# Reshaping a nanobody against a Clostridium DUF3892 protein

Our target was a DUF3892 domain-containing protein from Clostridium: MEKDRITAIKSSSSGEIEAYELSSGRIITKEEAIGLARDGKIDGVQVLESKNGEEYLRSRPDDDESNNLSELPKFK

The starting nanobody, numbered sequentially rather than by an antibody scheme, was: QLQLVESGGGLVQAGGSMRLSCAASGSIDGYIMGWHRQAPGKQRELVAAIFDGSTDYDDSVKGRFTISRDNTKNTVYLQMNSLKVEDTAVYYCARLRARNLEPLYWGQGTQVTVSS

A model of the two together, with the target as the first chain:
């Protein structure tokens, strides 16, 4: 199995996502996650750009269910 | 598939020291690694965890056990000092999920027996 999925997030006190946990158990920063997602290494996500020009990750729309990344389980 | 192989266990007298090693078949960089133990008749319990220099210990071993890692060798260590009979258990190396520190993978275990 080569592709990871995002299974949990770590949020700052302000509610911003700081880090992601991948299904393999790897903990990566937001910047690392964007790079991996652009390289097609994280299943089920897309890289988007905010009006400020900042990149961020979002779950891809799919037929079965839609997962907002901010609603994933949180870890400390 | 990740394999974890523990070594270094054995028989030791109370008050003694022992160092366990865990060799991983792949990179451990960026993962939470840890040690669990299971004493006879008891449930498996988390002993220590390490991520990127941060460590966490069960209260029963704090100050006596030290977890460490060498990412270049894909190896995790558990230095156990001031051993007590109560530390007798099978010790398991594990890769841990960040949420609740649940094991994703674990090895076959290595027996540590502390005699009085």
């Amino acid at each position: 199995m080569e592709k990871d999925r995002i299974t949990a997030i770590k949020s700052s006190s302000s509610g911003e996502i700081e880090a992601y946990e991948l299904s393999s158990g790897r903990i990566i920063t937001k910047e690392e996650a964007i790079g991996l997602a652009r390289d097609g290494k994280i299943d089920g996500v897309q890289v988007l750009e905010s009006k400020n020009g900042e990149e961020y990750l979002r779950s891809r729309p799919d037929d079965d269910e839609s997962n907002n990344l901010s609603e994933l389980p949180k870890f400390k | 598939q990740l394999q974890l192989v523990e070594s270094g266990g054995g028989l030791v007298q109370a008050g003694g020291s022992m160092r366990l090693s865990c060799a991983a078949s792949g990179s451990i960089d960026g993962y939470i690694m840890g040690w669990h133990r299971q004493a006879p008749g008891k449930q498996r319990e988390l002993v220590a965890a390490i991520f990127d220099g941060s460590t966490d210990y069960d209260d029963s071993v704090k100050g006596r056990f030290t977890i460490s890692r060498d990412n270049t060798k894909n190896t995790v260590y558990l230095q156990m000092n001031s051993l007590k009979v109560e530390d007798t258990a099978v010790y398991y190396c594990a890769r841990l999920r960040a949420r609740n520190l649940e094991p994703l993978y674990w090895g076959q275990g290595t027996q540590v027996t502390v005699s009085s």

Every structure and every gain or loss in binding here was a computed prediction, unchecked by experiment.

## Variant 1

We began with G30D+Y31L+F51Y, which scored far below the starting design, our first reference. In the binder's CDR1, Gly30 had formed a backbone-to-backbone hydrogen bond with target Ile27, while Tyr31 lay against target Ser24, Gly25 and Arg26. Phe51, in CDR2, had also rested on Ile27. The variant could not be placed reliably on the target, so we could not see what had given way.

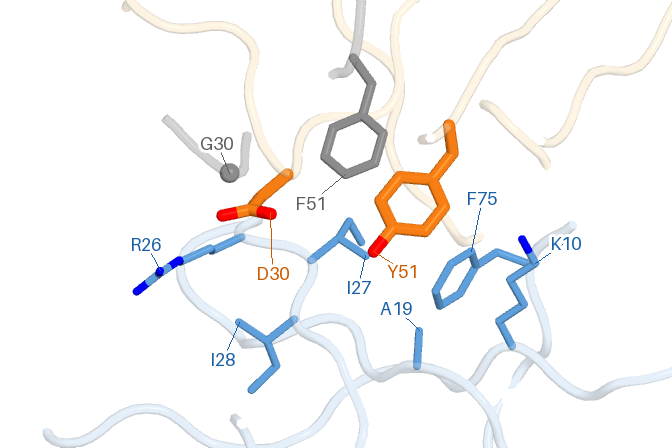
G30D and F51Y near target Arg26, Ile27 and Phe75, with old side chains in gray, new ones in orange and target residues in blue. Each close-up shows one of several predicted models, with close polar atoms joined by dashes; the text follows the consensus of the predictions, so the two can differ.

## Variant 2

G30Y+R95E+R99F+L104F gave a predicted loss. In the binder's CDR3, Arg95 had hydrogen-bonded to the backbone of target Ser24, and Arg99 had leaned on target Pro73. A glutamate side chain cannot donate hydrogen bonds as arginine does, which may have mattered, but the new complex was too uncertain to tell.

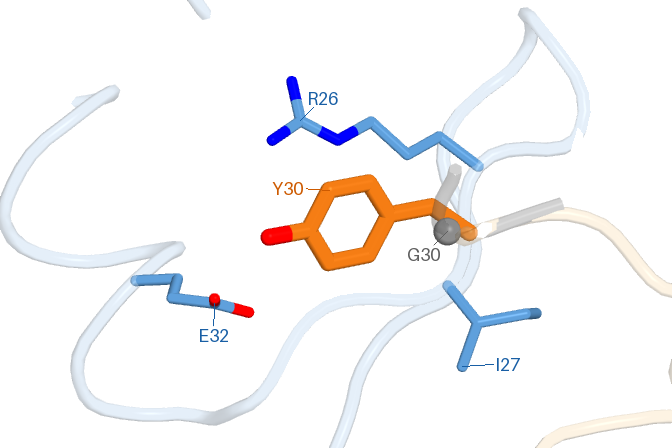
G30Y with target Arg26, Ile27 and Glu32.

## Variant 3

Next came Y31D+F51I+R95K+R99S, and a large predicted loss. The binder gave up the aromatic rings that had covered the target from Ser24 to Ile27, along with both arginines we just met. Smaller side chains plausibly buried less surface, though no dependable model emerged.

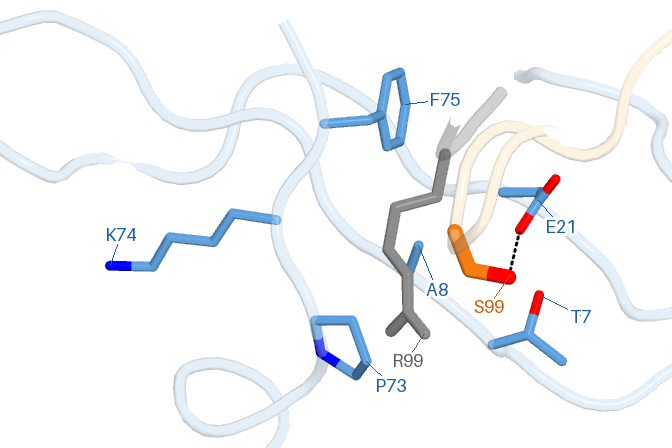
R99S beside target Glu21, Pro73 and Phe75.

## Variant 4

With D29V+Y31W+A98F, the design scored far below the reference. Binder Ala98 had sat against target Phe75, its backbone hydrogen-bonded to target Glu21. Larger rings at binder positions 98 and 31 might have crowded the interface, but their placement remained unresolved.

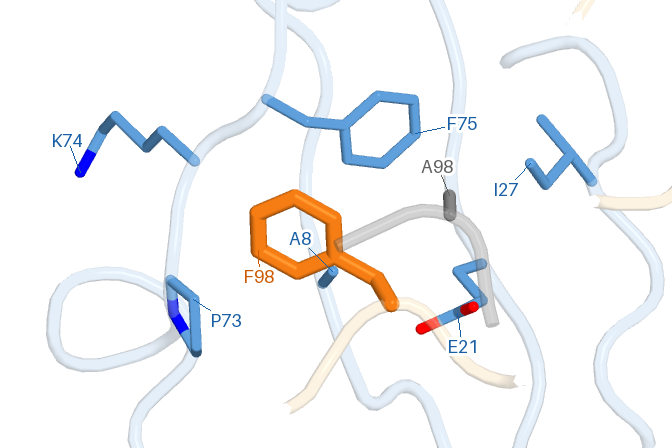
A98F among target Glu21, Ile27 and Phe75.

## Variant 5

D29E+G30D+R99V+P103A brought a large predicted gain and became the reference. Binder Asp30 kept the backbone bond to target Ile27, and its side chain now lay against target Arg26 in a salt bridge, something glycine could not offer. Binder Val99 preserved the contact with target Pro73, a compact hydrophobic group meeting a nonpolar ring. Glu29 and Ala103 of the binder made no lasting contact.

The salt bridge was the most visible explanation, although no substitution was tested alone. Remember that G30D also appeared in variant 1, so it did not guarantee a gain.

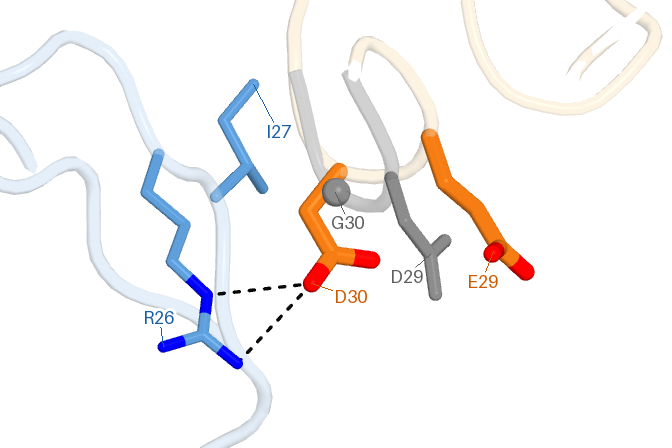
G30D and D29E with target Arg26 and Ile27.

## Variant 6

On this new background, D30F+F51Y+A98V+L104F scored below the reference. Binder Phe30 retained the backbone bond but lost the salt bridge to target Arg26. Elsewhere in the binder, Tyr51 stayed on target Ile27, Val98 added contact with target Glu21, and Phe104 settled against target Ser24 and Gly25. The extra packing apparently did not repay the lost charge pair.

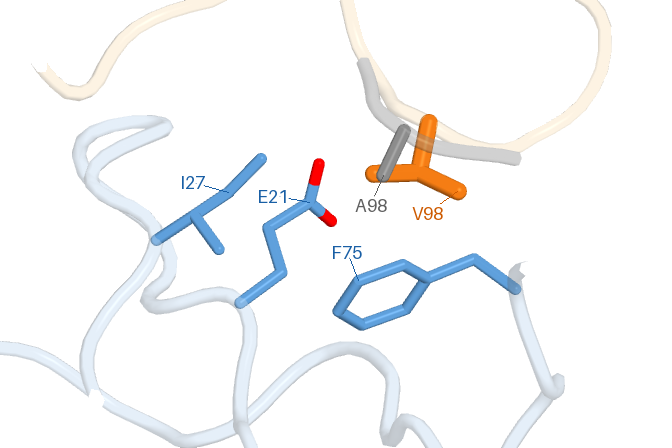
A98V next to target Glu21, Ile27 and Phe75.

## Variant 7

For R95K+R97S+A98N, the prediction was a large loss. In the reference, binder Arg97 hydrogen-bonded to target Thr7 and formed a salt bridge with target Glu21. Serine has neither that reach nor that charge. This was only a possible cause, since the variant found no convincing position on the target.

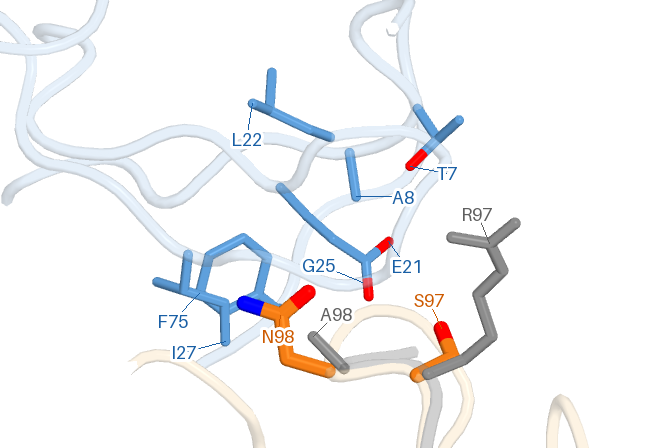
A98N and R97S, overlaid on the reference pose, near target Thr7, Glu21 and Phe75.

## Variant 8

Y31L+R97N+V99F scored far below the reference. It removed the binder's ring over target Gly25 and Arg26, took away the charge facing target Glu21, and added bulk beside target Pro73. Without a trustworthy complex, we could not separate these effects.

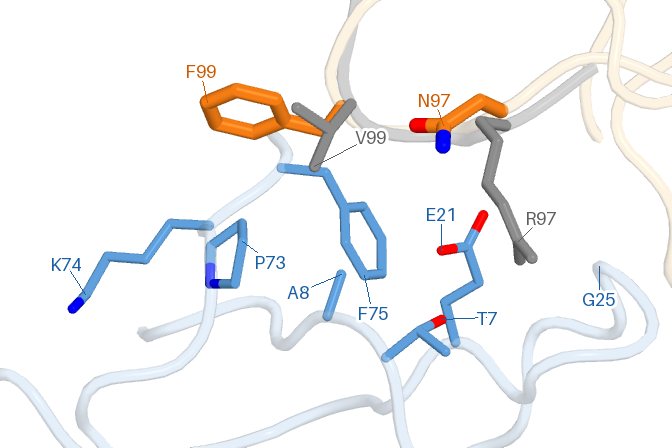
V99F and R97N, superimposed on the reference pose, with target Thr7, Glu21 and Pro73.

## Variant 9

Then D30W+R95T+R97H+A98L produced a large predicted loss. Think of the charges: binder Asp30 had paired with target Arg26, and binder Arg97 with target Glu21. Tryptophan and a mostly neutral histidine were unlikely to replace them, though the new contacts could not be established.

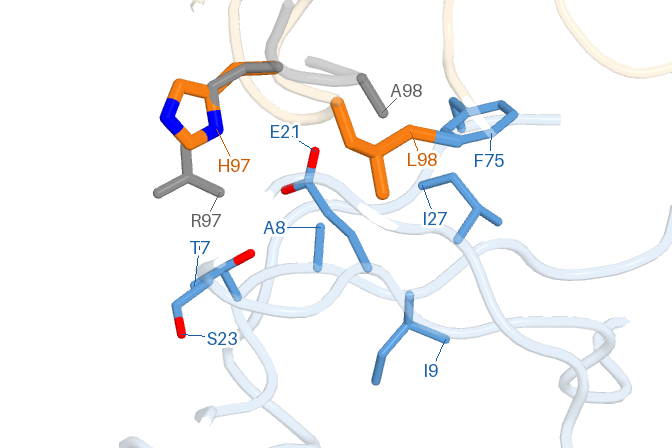
A98L and R97H near target Thr7, Glu21 and Phe75.

## Variant 10

The combination Y31D+R95T+R97Y+L104N scored far below the reference. Binder Tyr31, Arg95 and, marginally, Leu104 had met the target's surface around Ser24 and Gly25. Losing two arginines and adding an aspartate may also have made the binder too negative near target Glu21, but the modelled arrangement was unreliable.

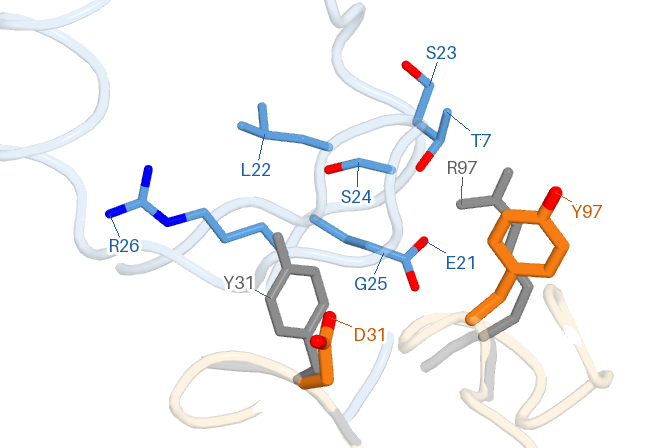
R97Y and Y31D, laid over the reference pose, with target Glu21, Gly25 and Arg26.

## Variant 11

Y31A+I32Y+R97K led to a predicted loss, and this time we had a structure to read. Binder Ala31 only grazed target Gly25, where tyrosine had covered both Gly25 and Arg26. Binder Tyr32 contacted target Ile27, as isoleucine had. Binder Lys97 kept its positive charge, yet lost the hydrogen bond to target Thr7 and the salt bridge to target Glu21. That suggested charge alone could not stand in for arginine's longer, forked side chain.

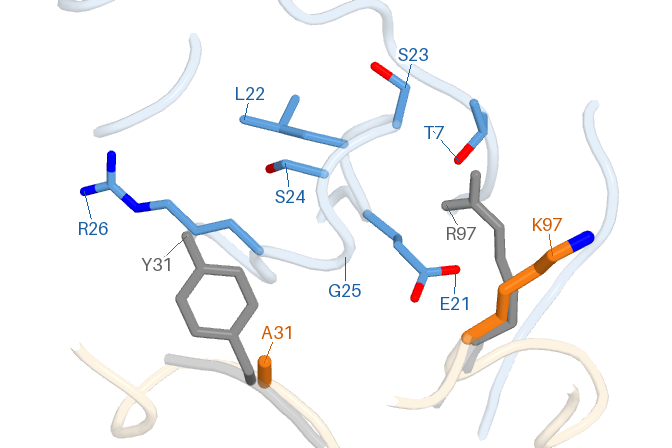
R97K and Y31A beside target Thr7, Glu21, Gly25 and Arg26.

## Variant 12

With Y31W+R97A+A98I, we saw a large predicted loss. Alanine removed the binder side chain that had reached target Thr7 and Glu21, while positions 31 and 98 both grew, as in variant 4. Crowding was again conceivable, with no credible complex to confirm it.

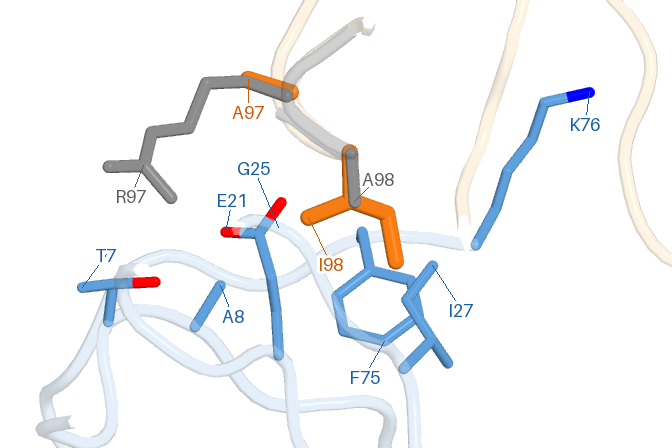
A98I and R97A, placed on the reference pose, near target Thr7, Glu21 and Phe75.

## Variant 13

I32V+F51R+D52E scored above the reference and took its place. Binder position 51 traded a ring on target Ile27 for an arginine, long and rich in donors, that hydrogen-bonded to the backbone of target Lys76. Binder Val32 now only brushed Ile27, and binder Glu52 made no persistent contact.

Notice that CDR3 changed its contacts without being edited. Its Ala98 met target Ile27, and its Val99 gained contact with target Ala8 and a backbone hydrogen bond to target Glu21. Binder Arg97 now bonded to the backbone of target Ser23. The predicted gain may have reflected this resettling as well as the new bond from position 51.

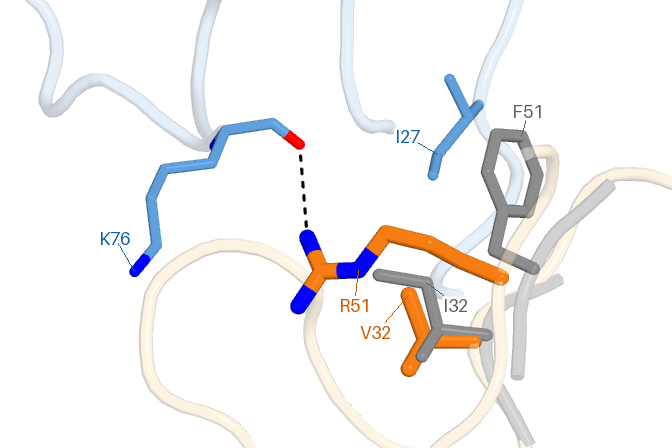
F51R and I32V with target Ile27 and Lys76.

## Variant 14

R51F+G53D+D56Y+N100R was a predicted loss against that new reference. Binder Phe51 returned to target Ile27, and the bond to target Lys76 disappeared, as did the recent gains at binder Ala98 and Val99. Binder Arg97 recovered its salt bridge to target Glu21, evidently without compensating. The other substituted residues stayed clear of the target, making position 51 the likeliest cause.

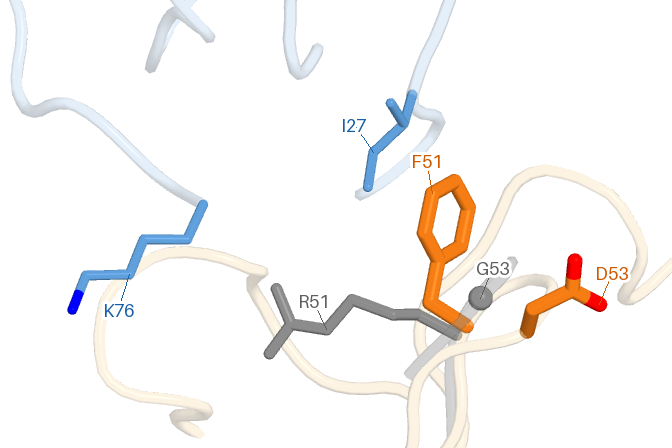
R51F and G53D with target Ile27 and Lys76.

## Variant 15

Y31N+L96Q+R97L+V99D scored far below the reference. Binder Val99 had nestled among target Ala8, Pro73 and Phe75. Aspartate would bring a negative charge into that nonpolar patch, close to acidic target Glu21. That looked like a poor match, but the binder also lost Tyr31 and Arg97, and its placement was left in doubt.

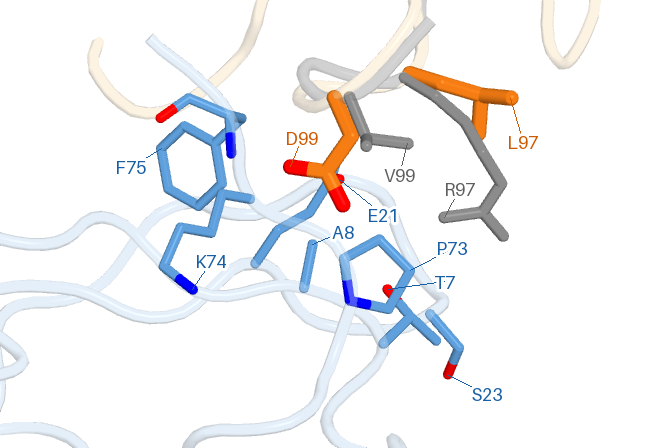
V99D and R97L, overlaid on the reference pose, among target Ala8, Glu21, Ser23, Pro73 and Phe75.

## Variant 16

D30G+V32I+R51F+V99R restored four starting residues, with a large predicted loss. The salt bridge to target Arg26 and the bonds to target Lys76 and Ser23 vanished. Binder Arg99 still reached target Pro73, but lacked valine's contacts with target Ala8 and Phe75 and its backbone bond to target Glu21. Renewed contact with target Ile27 from binder Ile32 and Phe51 seemed a poor exchange.

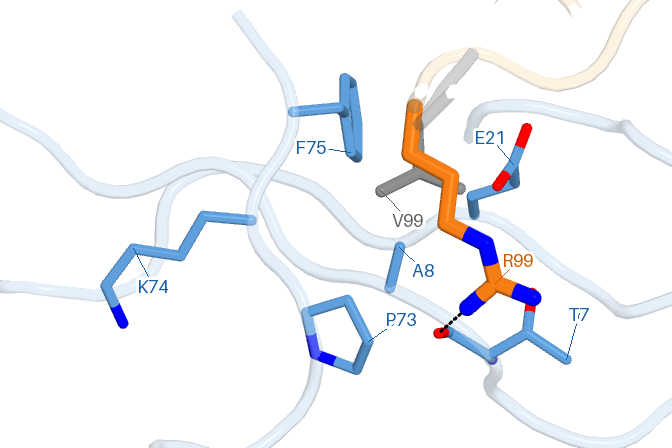
V99R near target Ala8, Glu21, Pro73 and Phe75.

## Variant 17

D30N+R51Y+Y105H scored below the reference. Binder Asn30, similar to aspartate in shape but neutral, kept the backbone bond to target Ile27 and no longer engaged target Arg26, suggesting that charge had held that pair together. Binder Tyr51 lay on Ile27 instead of reaching target Lys76, and CDR3 lost contacts, including Val99's bond to target Glu21. Binder His105 remained off the interface.

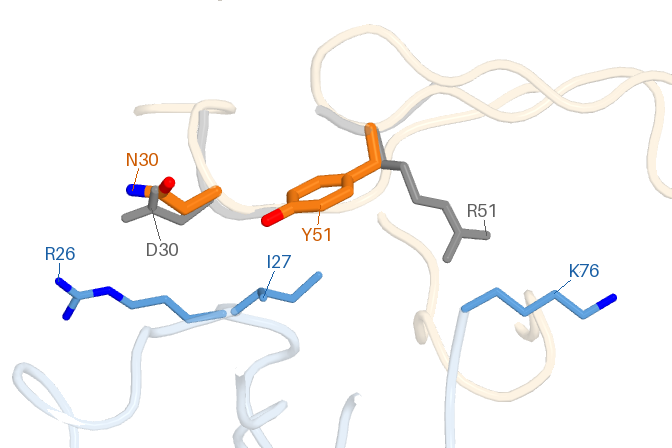
D30N and R51Y beside target Arg26, Ile27 and Lys76.

## Variant 18

D30G+R51F+E52S gave a predicted loss. The binder surrendered its salt bridge to target Arg26 and its bond to target Lys76, while position 52 still had no steady partner. Variant 16 shared the first two substitutions and fell further, hinting that Val99 mattered too, although the two designs also differed at binder positions 32 and 52.

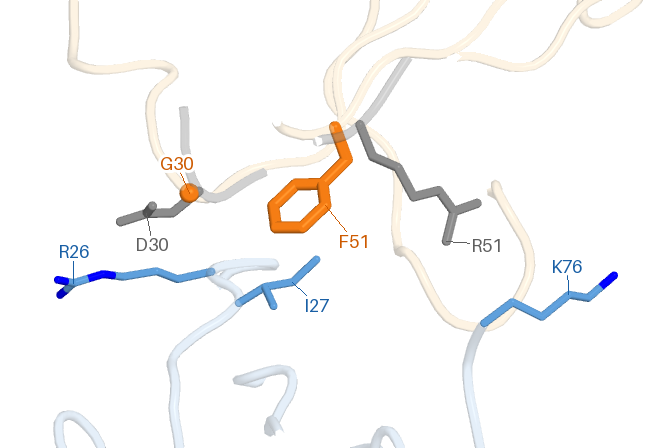
D30G and R51F with target Arg26, Ile27 and Lys76.

## What the predictions favored

The best design was variant 13, which carried D29E+G30D+I32V+F51R+D52E+R99V+P103A. It scored far above the start, with a confidently modelled interface.

Its sequence was: QLQLVESGGGLVQAGGSMRLSCAASGSIEDYVMGWHRQAPGKQRELVAAIREGSTDYDDSVKGRFTISRDNTKNTVYLQMNSLKVEDTAVYYCARLRAVNLEALYWGQGTQVTVSS

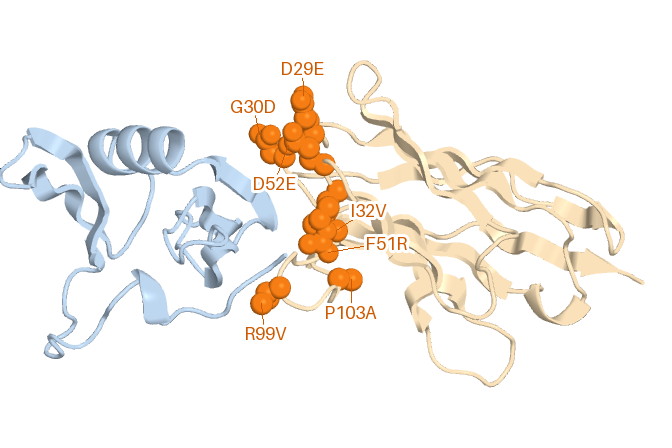
The whole final complex, with the target in pale blue, the binder in pale orange and side chains that differ from the start as orange spheres.

So what did this target want? Substitutions always came in groups, so the answer was an inference. In CDR1, the predictions favored aspartate at 30, pairing with target Arg26 while its backbone held target Ile27, and tyrosine at 31 over target Gly25 and Arg26. In CDR2, they favored arginine at 51, reaching the backbone of target Lys76, over an aromatic ring on Ile27.

In CDR3, they favored arginine at 97 as a long hydrogen-bond donor, followed by compact, nonpolar alanine and valine at 98 and 99. That pair covered target Ala8, Ile27, Pro73 and Phe75 while bonding to target Glu21 through the binder's backbone. The predictions ran against designs that neutralized binder position 30, replaced Tyr31, Arg95 or Arg97, enlarged Ala98, or put a charged or bulky side chain at 99.